The target is a DUF2188 domain-containing protein from Sphingomonadaceae, and the sequence used here may be a single domain of it. The site is a patch of beta strands and their neighbouring loops, and the binder is an antibody Fv.

Target sequence: MPTSRNDFHVFRRGLEWAVSLHGVALDVFASQKAALNRAIDAAHQIGMQGSEAQVLLIESNSSPRPQWVFGHHPYPPTA

Starting heavy and light chains: VH: QVQLVQSGAEVKKPGASVKVSCKAFGYILTRYFTHWVRQAPGQGLEWVGWIKKGSGNTNYAQKFQGRVTMTRDTSISTAYMELSRLRSDDTAVYYCARGMKFLPDIAIWGQGTMVTVSS VL: DIQMTQSPSSVSASVGDRVTIACRASESVDNDLNWYQQRPGKAPQLLIYAAAILLSGVPSRFSGSGSGTDFTLTINSLQPEDFATYYCQQDYGLPWTFGGGTKLEIK

In silico complex, binder last:
């Protein structure tokens, strides 16, 4: 059975930061921190329901990299 | 169902104007960017401009500045592009298109309107 | 204006082949790069946005990669419906600009 994971992508769009899941844009924010925090909240909610979830940051000149993984990182995130 | 339906083909003489309509179904027109993109026969795609979601502020590619006007009538969920002082190299299919939810990225396209400019 | 250059301008391939299409921007566009498919006589359709994010409903055989100035669309295991023209488009700076297109033809 193929593994399905809920990967939230956080990425820049002009002066804003977007959050998407499964190729669907969910919201935009004025800062990266706001977008990451919102994505982590959503990923945590999904994880608490029993599904795999993580937050990936998409940056220029690099592969998407995990910023937060349900079950491996604390919620709420620590400084 | 989200859909954009454009007005029919137009044949115009050089120097005339054309106004293409684009009726939006299944969404609130002001909640999304509306773009216009053209494609000359056998050629690639060329962005003409947009109407920004919310404010309705427009941005036109420089080559069309002064000849194009993009408007919308929210009461009938319709966007318009008017191109004036037509010349033969304006012959193209003109597409209206809607941005993605939350993003300006062009996602949903109308069927296109052929505008032919000839003497 | 930011110029977008696609290569090749056309490619012939068979069903089941892997095809790679390149797109180069005249200056950095970060990840602000979209890919469109246009079948003959039809409007374009968005496949990939933000360089690598597949739009919901697009088959997984499509993938996008790259950032900055160099981008690639890859189609793994071509299907009959994939024979079309493909355009890259930057939405980093106004005016938005498209590549010249790559026509994918059946061999």
């Amino acid at each position: 059975m193929p593994t399905s994971r809920n990967d939230f992508h956080v990425f820049r769009r002009g002066l804003e930061w977007a959050v998407s899941l499964h190729g669907v844009a969910l919201d935009v924010f004025a800062s990266q921190k706001a977008a990451l925090n919102r994505a982590i909240d959503a990923a945590h909610q999904i994880g608490m329901q029993g599904s795999e979830a993580q937050v990936l940051l998409i940056e220029s000149n690099s592969s998407p990299r995990p910023q937060w993984v349900f079950g491996h990182h604390p919620y709420p995130p620590t400084a | 169902q989200v859909q954009l339906v454009q007005s029919g083909a137009e044949v115009k003489k050089p120097g005339a104007s054309v106004k293409v309509s684009c009726k939006a179904f299944g969404y609130i027109l002001t909640r999304y960017f509306t773009h216009w993109v053209r494609q000359a026969p056998g050629q690639g795609l060329e962005w003409v401009g947009w109407i920004k979601k919310g404010s309705g502020n427009t941005n036109y590619a420089q080559k069309f500045q002064g000849r194009v006007t993009m408007t919308r009538d929210t009461s009938i969920s319709t966007a318009y592009m008017e191109l004036s002082r037509l010349r033969s190299d304006d012959t193209a299919v003109y597409y209206c298109a809607r941005g993605m939810k939350f993003l300006p990225d062009i996602a949903i396209w109308g069927q296109g309107t052929m505008v032919t400019v000839s003497s | 204006d930011i110029q977008m250059t696609q290569s090749p301008s056309s490619v012939s391939a068979s069903v089941g082949d892997r095809v790679t299409i390149a797109c180069r921007a005249s200056e950095s566009v970060d990840n602000d790069l979209n890919w469109y498919q246009q079948r003959p006589g039809k409007a374009p359709q968005l496949l990939i946005y933000a360089a690598a994010i597949l739009l919901s409903g697009v088959p997984s055989r499509f993938s996008g990669s790259g950032s900055g100035t160099d981008f690639t669309l890859t189609i793994n295991s071509l299907q009959p419906e994939d024979f079309a023209t493909y355009y890259c488009q930057q939405d980093y700076g106004l005016p938005w600009t498209f590549g010249g297109g790559t026509k994918l033809e059946i061999k």

Numbering is sequential along each chain rather than by an antibody scheme. The target's strands present hydrophobic residues, including Phe11 and Ile58, alongside the positively charged Arg12 and Arg13. Its loops contribute His22, Gly23 and the stretch around Ser60. All structures and shifts in binding described here come from computation, not experiment. Each variant is built on, and compared with, the best design so far, which we call the reference.

The light Asn31 to Ile mutation, in CDR-L1, is predicted to boost affinity for the target. The starting design cannot be placed on the target reliably, whereas this variant settles with light Ile31 against target Ser60. A nonpolar side chain may be easier to bury here, although we have no earlier contacts to compare. This variant becomes the reference.

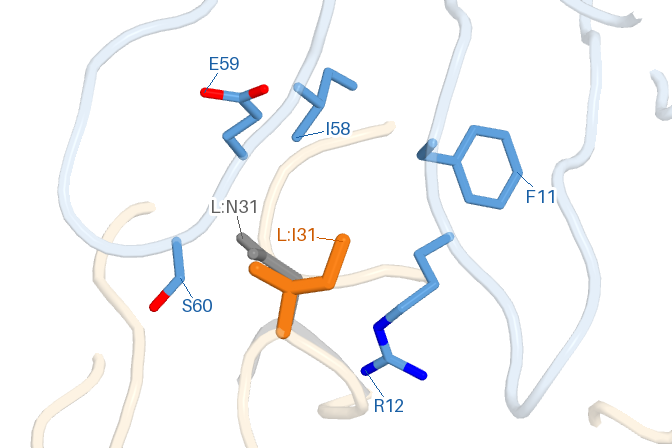
Light Asn31 to Ile, with the old side chain in gray, the new one in orange, and target Phe11, Arg12, Ile58, Glu59 and Ser60 in blue. These views use one predicted model apiece and draw its polar contacts as dashes; the discussion ignores those that don't recur across predictions.

Predicted affinity after light Ala50 to Asp stands far below that of the reference. The alanine, in CDR-L2, rests against target Phe11; with aspartate, no dependable binding arrangement emerges. Pressing a carboxylate against an aromatic ring probably strips it of water and offers little in return. Alanine stays.

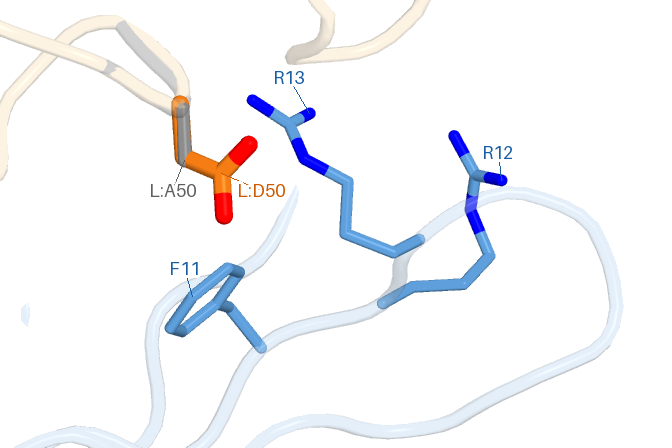
Light Ala50 to Asp, overlaid on the reference's pose, beside target Phe11, Arg12 and Arg13.

For this binder, light Ile53 to Val hinders modelled binding. This CDR-L2 isoleucine touches target His9, Phe11 and Ile58, and shortening it leaves the antibody's placement uncertain. Valine is similarly branched and hydrophobic but has one carbon fewer, which suggests that the full reach of isoleucine matters. The change is dropped.

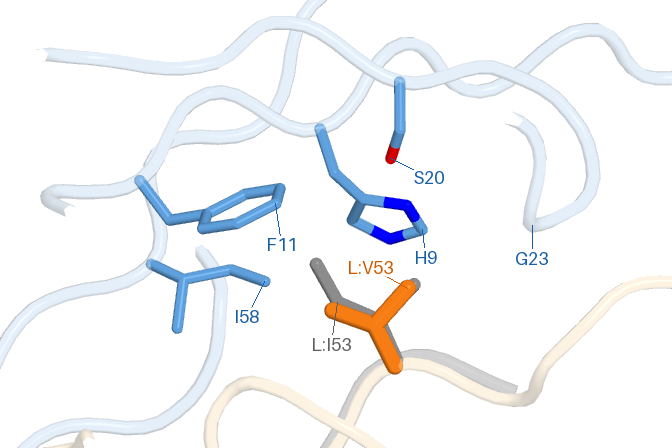
Light Ile53 to Val, with target His9, Phe11 and Ile58 nearby.

With light Ala50 changed to Trp, computed binding to the target is greatly reduced. The alanine's contact with target Phe11 gives way to a complex with no well-defined geometry. Aromatic rings can pair favorably, but only where there is room, and the indole is probably too large. The reference is unchanged.

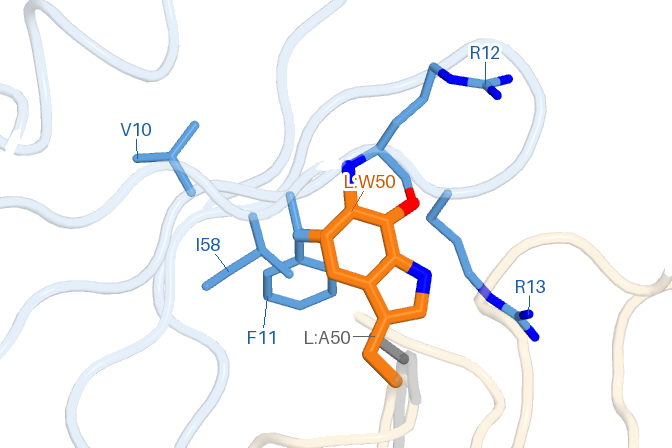
Light Ala50 to Trp, shown with target Phe11, Arg12, Arg13 and Ile58.

The light Ala50 to Gln mutation severely compromises predicted affinity. Where alanine sits against target Phe11, glutamine yields no trustworthy fit and is discarded. Because it is neutral and flexible, neither charge nor a rigid ring seems necessary to upset this position.

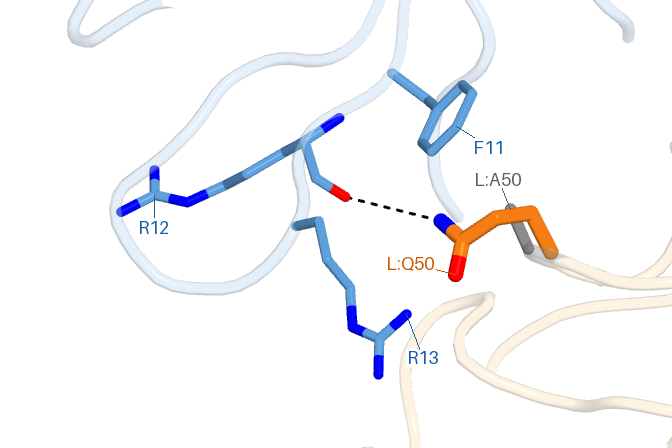
Light Ala50 to Gln, next to target Phe11, Arg12 and Arg13.

Expected affinity after light Tyr49 to Phe stands above that of the reference. At this framework position, either ring lies against target Phe11 and Gly23, but removing the hydroxyl removes a hydrogen bond to the Gly23 backbone. Meanwhile, light Ser56 gains a backbone-to-backbone hydrogen bond with that glycine, and light Ser67 loses its hydrogen bond to target Ser60. The loop around target Gly23 may be better served by the backbone pairing. Phenylalanine is carried forward.

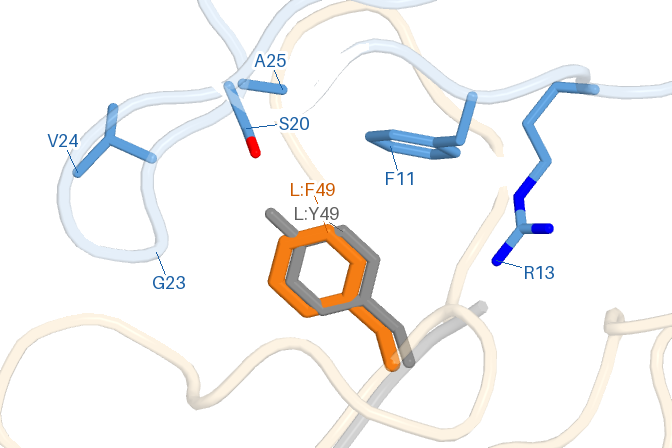
Light Tyr49 to Phe, among target Phe11, Ser20, Gly23 and Ala25.

Heavy Leu103 to Trp is predicted to hinder binding severely. The leucine, in CDR-H3, nestles among target Phe11, Arg13 and Ala25, while the tryptophan variant has no settled position on the target. The likeliest reading is crowding, since a space that suits leucine need not admit a broad double ring. Leucine is retained.

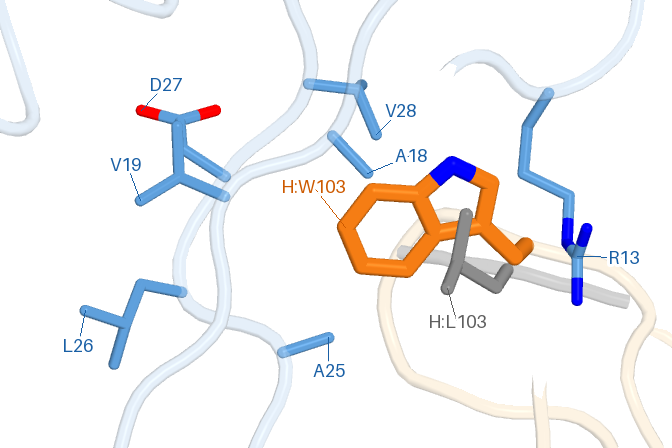
Heavy Leu103 to Trp, overlaid on the reference's pose, near target Arg13, Ala18 and Ala25.

After light Asp30 to Tyr, modelled binding to the target is reduced. This CDR-L1 aspartate forms a salt bridge with target Arg12 and a hydrogen bond with target Ser60. Tyrosine only leans against that serine, apparently too little to repay the lost polar interactions. Aspartate stays.

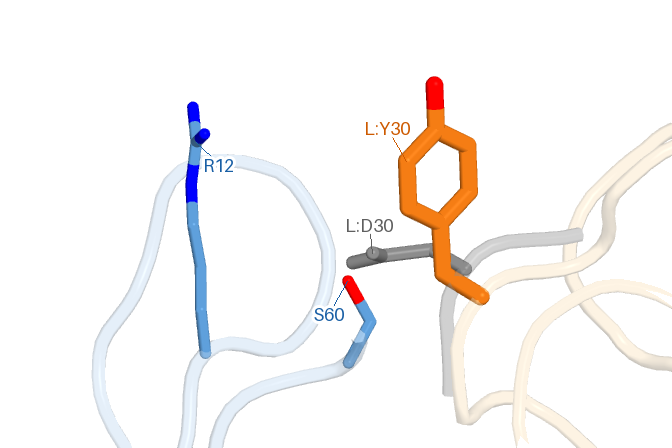
Light Asp30 to Tyr, with target Arg12 and Ser60.

The light Ala50 to Leu mutation sharply compromises computed affinity. The contact between alanine and target Phe11 is again replaced by an unreliable placement, so alanine remains. Charged, aromatic, polar and aliphatic replacements all fare badly, and all are larger than alanine. Size is therefore the simplest explanation.

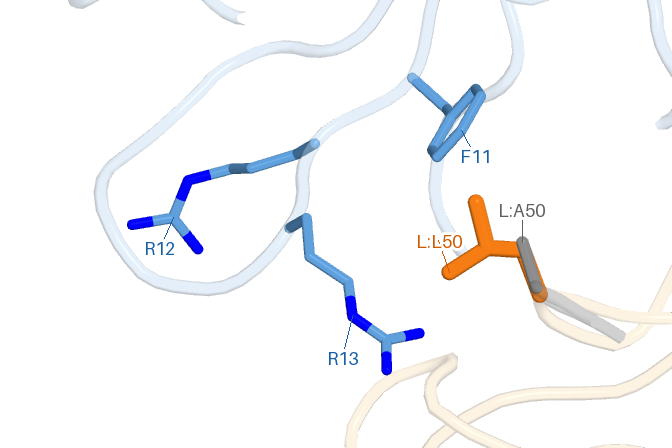
Light Ala50 to Leu, beside target Phe11, Arg12 and Arg13.

Predicted affinity after light Ala52 to Val stands above that of the reference. This CDR-L2 alanine has no consistent contact with the target, but valine reaches target Ile58. Light Ile31 also comes against target Glu59, and light Ser56 against target Gly23, while light Asp30 loses its hydrogen bond to target Ser60. Here the added hydrophobic bulk seems to fill available space, and the variant becomes the reference.

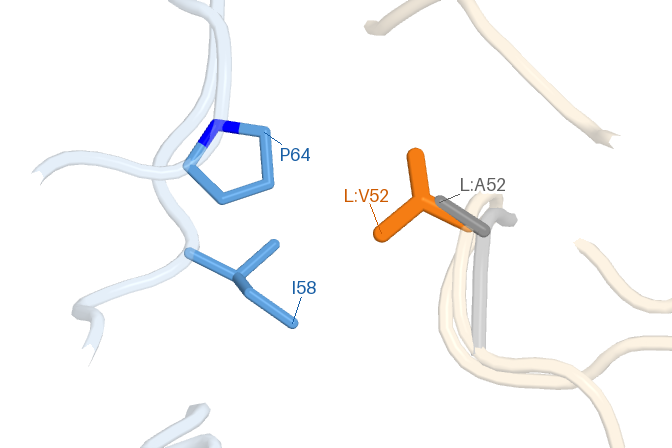
Light Ala52 to Val, with target Ile58 and Pro64.

For this binder, light Leu55 to His is predicted to be roughly binding-neutral. Either side chain at this CDR-L2 position only grazes target Gly23, which may explain the tolerance. Elsewhere, light Asp30 regains its hydrogen bond to target Ser60, and light Ser56 loses its packing against target Gly23. The reference keeps leucine.

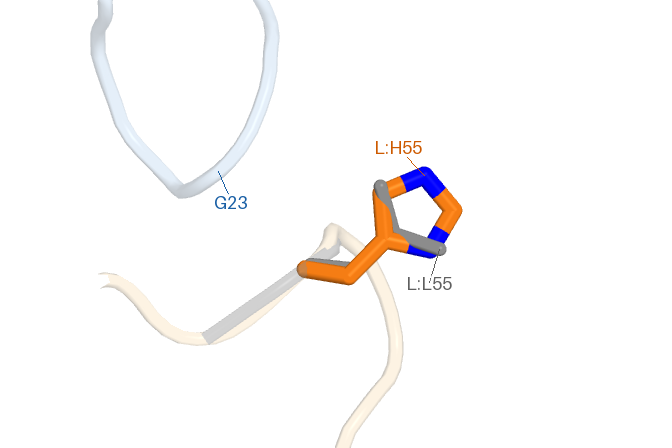
Light Leu55 to His, near target Gly23.

With heavy Phe102 to Tyr and light Asp91 to Glu together, computed binding to the target is improved. In CDR-H3, tyrosine keeps the phenylalanine's contacts with target Ala25, Leu26 and Asp27, extends to Val28, and hydrogen bonds to the Leu26 backbone. In CDR-L3, the longer glutamate preserves the salt bridge with target Arg13 and also lies against that residue. Heavy Leu103 loses contact with target Ala25. Both changes keep an interaction and add to it, but we cannot credit either alone. Both enter the reference.

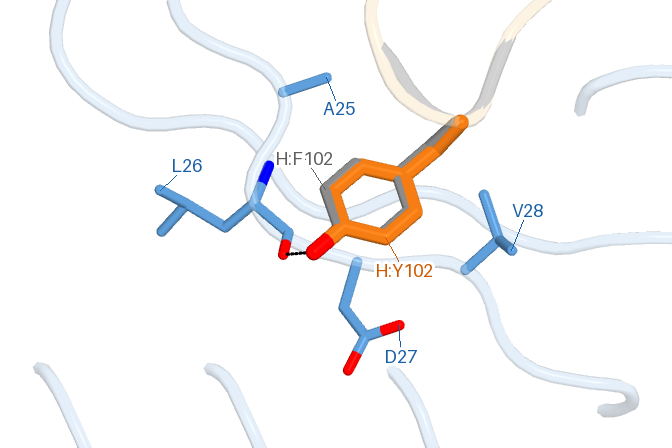
Heavy Phe102 to Tyr, alongside target Ala25, Leu26, Asp27 and Val28.

The light Leu54 to Ile mutation leaves expected affinity about where it is. Both residues merely brush target His22 and Gly23 from CDR-L2, so moving the side chain's branch point presumably alters little at the interface. The change is not adopted.

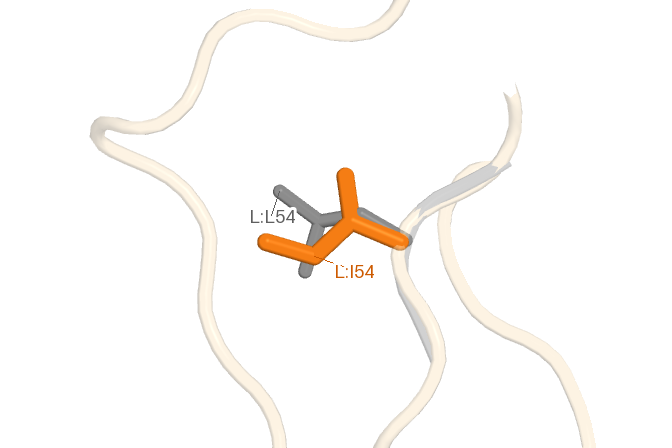
Light Leu54 to Ile, with no target residue close enough to be drawn.

Modelled affinity after light Asp30 to His stands far below that of the reference. The salt bridge with target Arg12 disappears, and histidine scarcely reaches target Ser60. Heavy Tyr102 also loses contact with target Val28, as does light Ile31 with target Glu59. Neither histidine nor tyrosine supplies a negative charge, which suggests that pairing with the arginine is what matters here. Aspartate is kept.

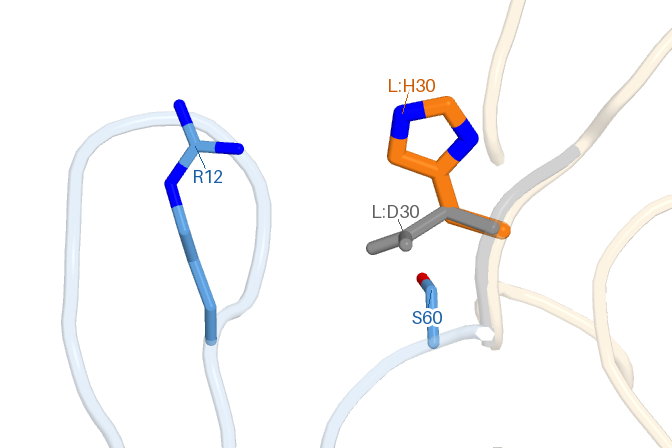
Light Asp30 to His, with target Arg12 and Ser60.

Heavy Leu103 to Val is close to neutral for predicted binding. In the current reference, leucine touches target Phe11, Arg13 and Ala18, whereas valine retains only the arginine. The contacts do not explain why this loss costs so little. Taken with the tryptophan variant, the position seems to tolerate shrinking better than enlargement. Leucine remains in the reference.

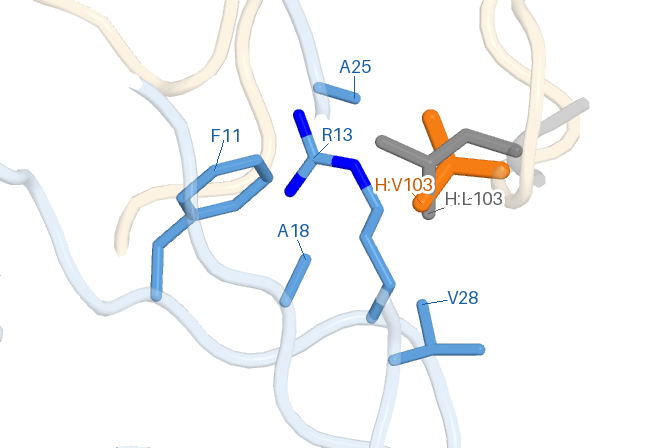
Heavy Leu103 to Val, shown with target Phe11, Arg13 and Ala18.

After heavy Met100 to Tyr and light Ser56 to Leu together, computed binding to the target is greatly reduced. The methionine, in CDR-H3, makes glancing contact with target Ala25, and tyrosine finds no steady partner. In CDR-L2, the serine's backbone pairs with that of target Gly23; leucine shifts this hydrogen bond to target His22 and rests against it. Heavy Leu103 regains target Ala25, but heavy Tyr102 loses both that alanine and its hydrogen bond to target Leu26, and light Ile31 parts from target Glu59. This widespread rearrangement may account for the drop, though we cannot assign it to one change. Neither is kept.

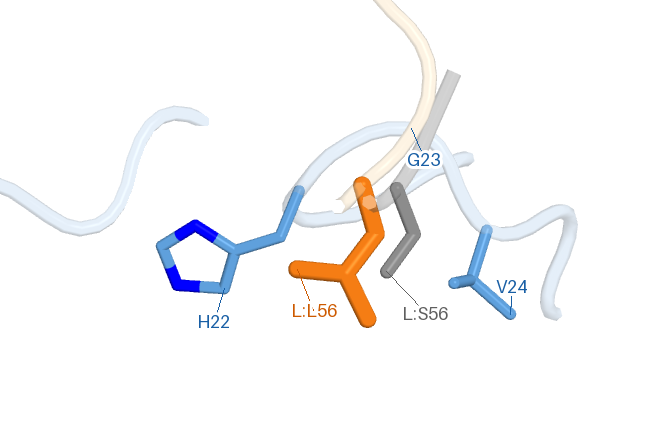
Light Ser56 to Leu, beside target His22, Gly23 and Val24.

The best design overall combines light Asn31 to Ile, Tyr49 to Phe, Ala52 to Val and Asp91 to Glu with heavy Phe102 to Tyr. It is predicted to bind far better than the starting design, and its interface is modelled with confidence.

Final heavy and light chains: VH: QVQLVQSGAEVKKPGASVKVSCKAFGYILTRYFTHWVRQAPGQGLEWVGWIKKGSGNTNYAQKFQGRVTMTRDTSISTAYMELSRLRSDDTAVYYCARGMKYLPDIAIWGQGTMVTVSS VL: DIQMTQSPSSVSASVGDRVTIACRASESVDIDLNWYQQRPGKAPQLLIFAAVILLSGVPSRFSGSGSGTDFTLTINSLQPEDFATYYCQQEYGLPWTFGGGTKLEIK

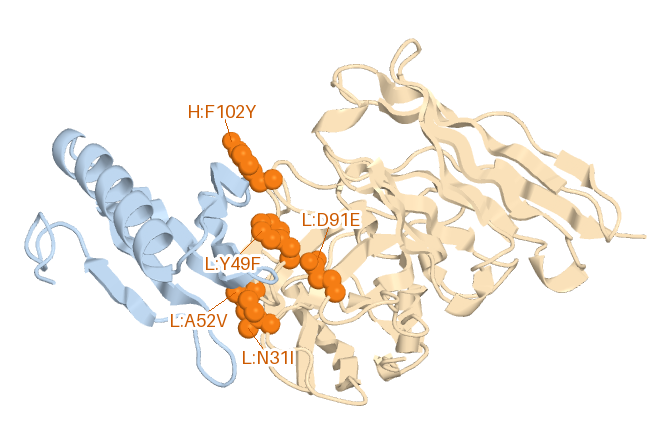
The whole final complex, with the target in pale blue, the binder in pale orange, and side chains that differ from the start as orange spheres.

Against this target, the predictions favor a closely fitted hydrophobic surface over target Phe11 and Ile58. Light Phe49, Ala50 and Ile53, together with heavy Leu103, cover the phenylalanine, while light Ile31, Val52 and Ile53 meet the isoleucine. Size needs setting position by position: a plain aromatic ring at light 49, a very small side chain at light 50, branched hydrophobic residues at light 31 and 52, the full length of isoleucine at light 53, and a modest aliphatic residue at heavy 103.

Around that surface, they favor acidic partners for the arginines: light Asp30 for target Arg12, and light Asp32, light Glu91 and heavy Asp105 for target Arg13. Hydrogen bonds to the target's backbone complete the interface, from heavy Tyr102 to Leu26, light Ser56 to Gly23, and light Ser67 to Asn61. Light 54 and 55 tolerate the replacements tried. The predictions argue against enlarging light Ala50, shortening light Ile53, removing the charge of light Asp30, placing tryptophan at heavy 103, or combining tyrosine at heavy 100 with leucine at light 56.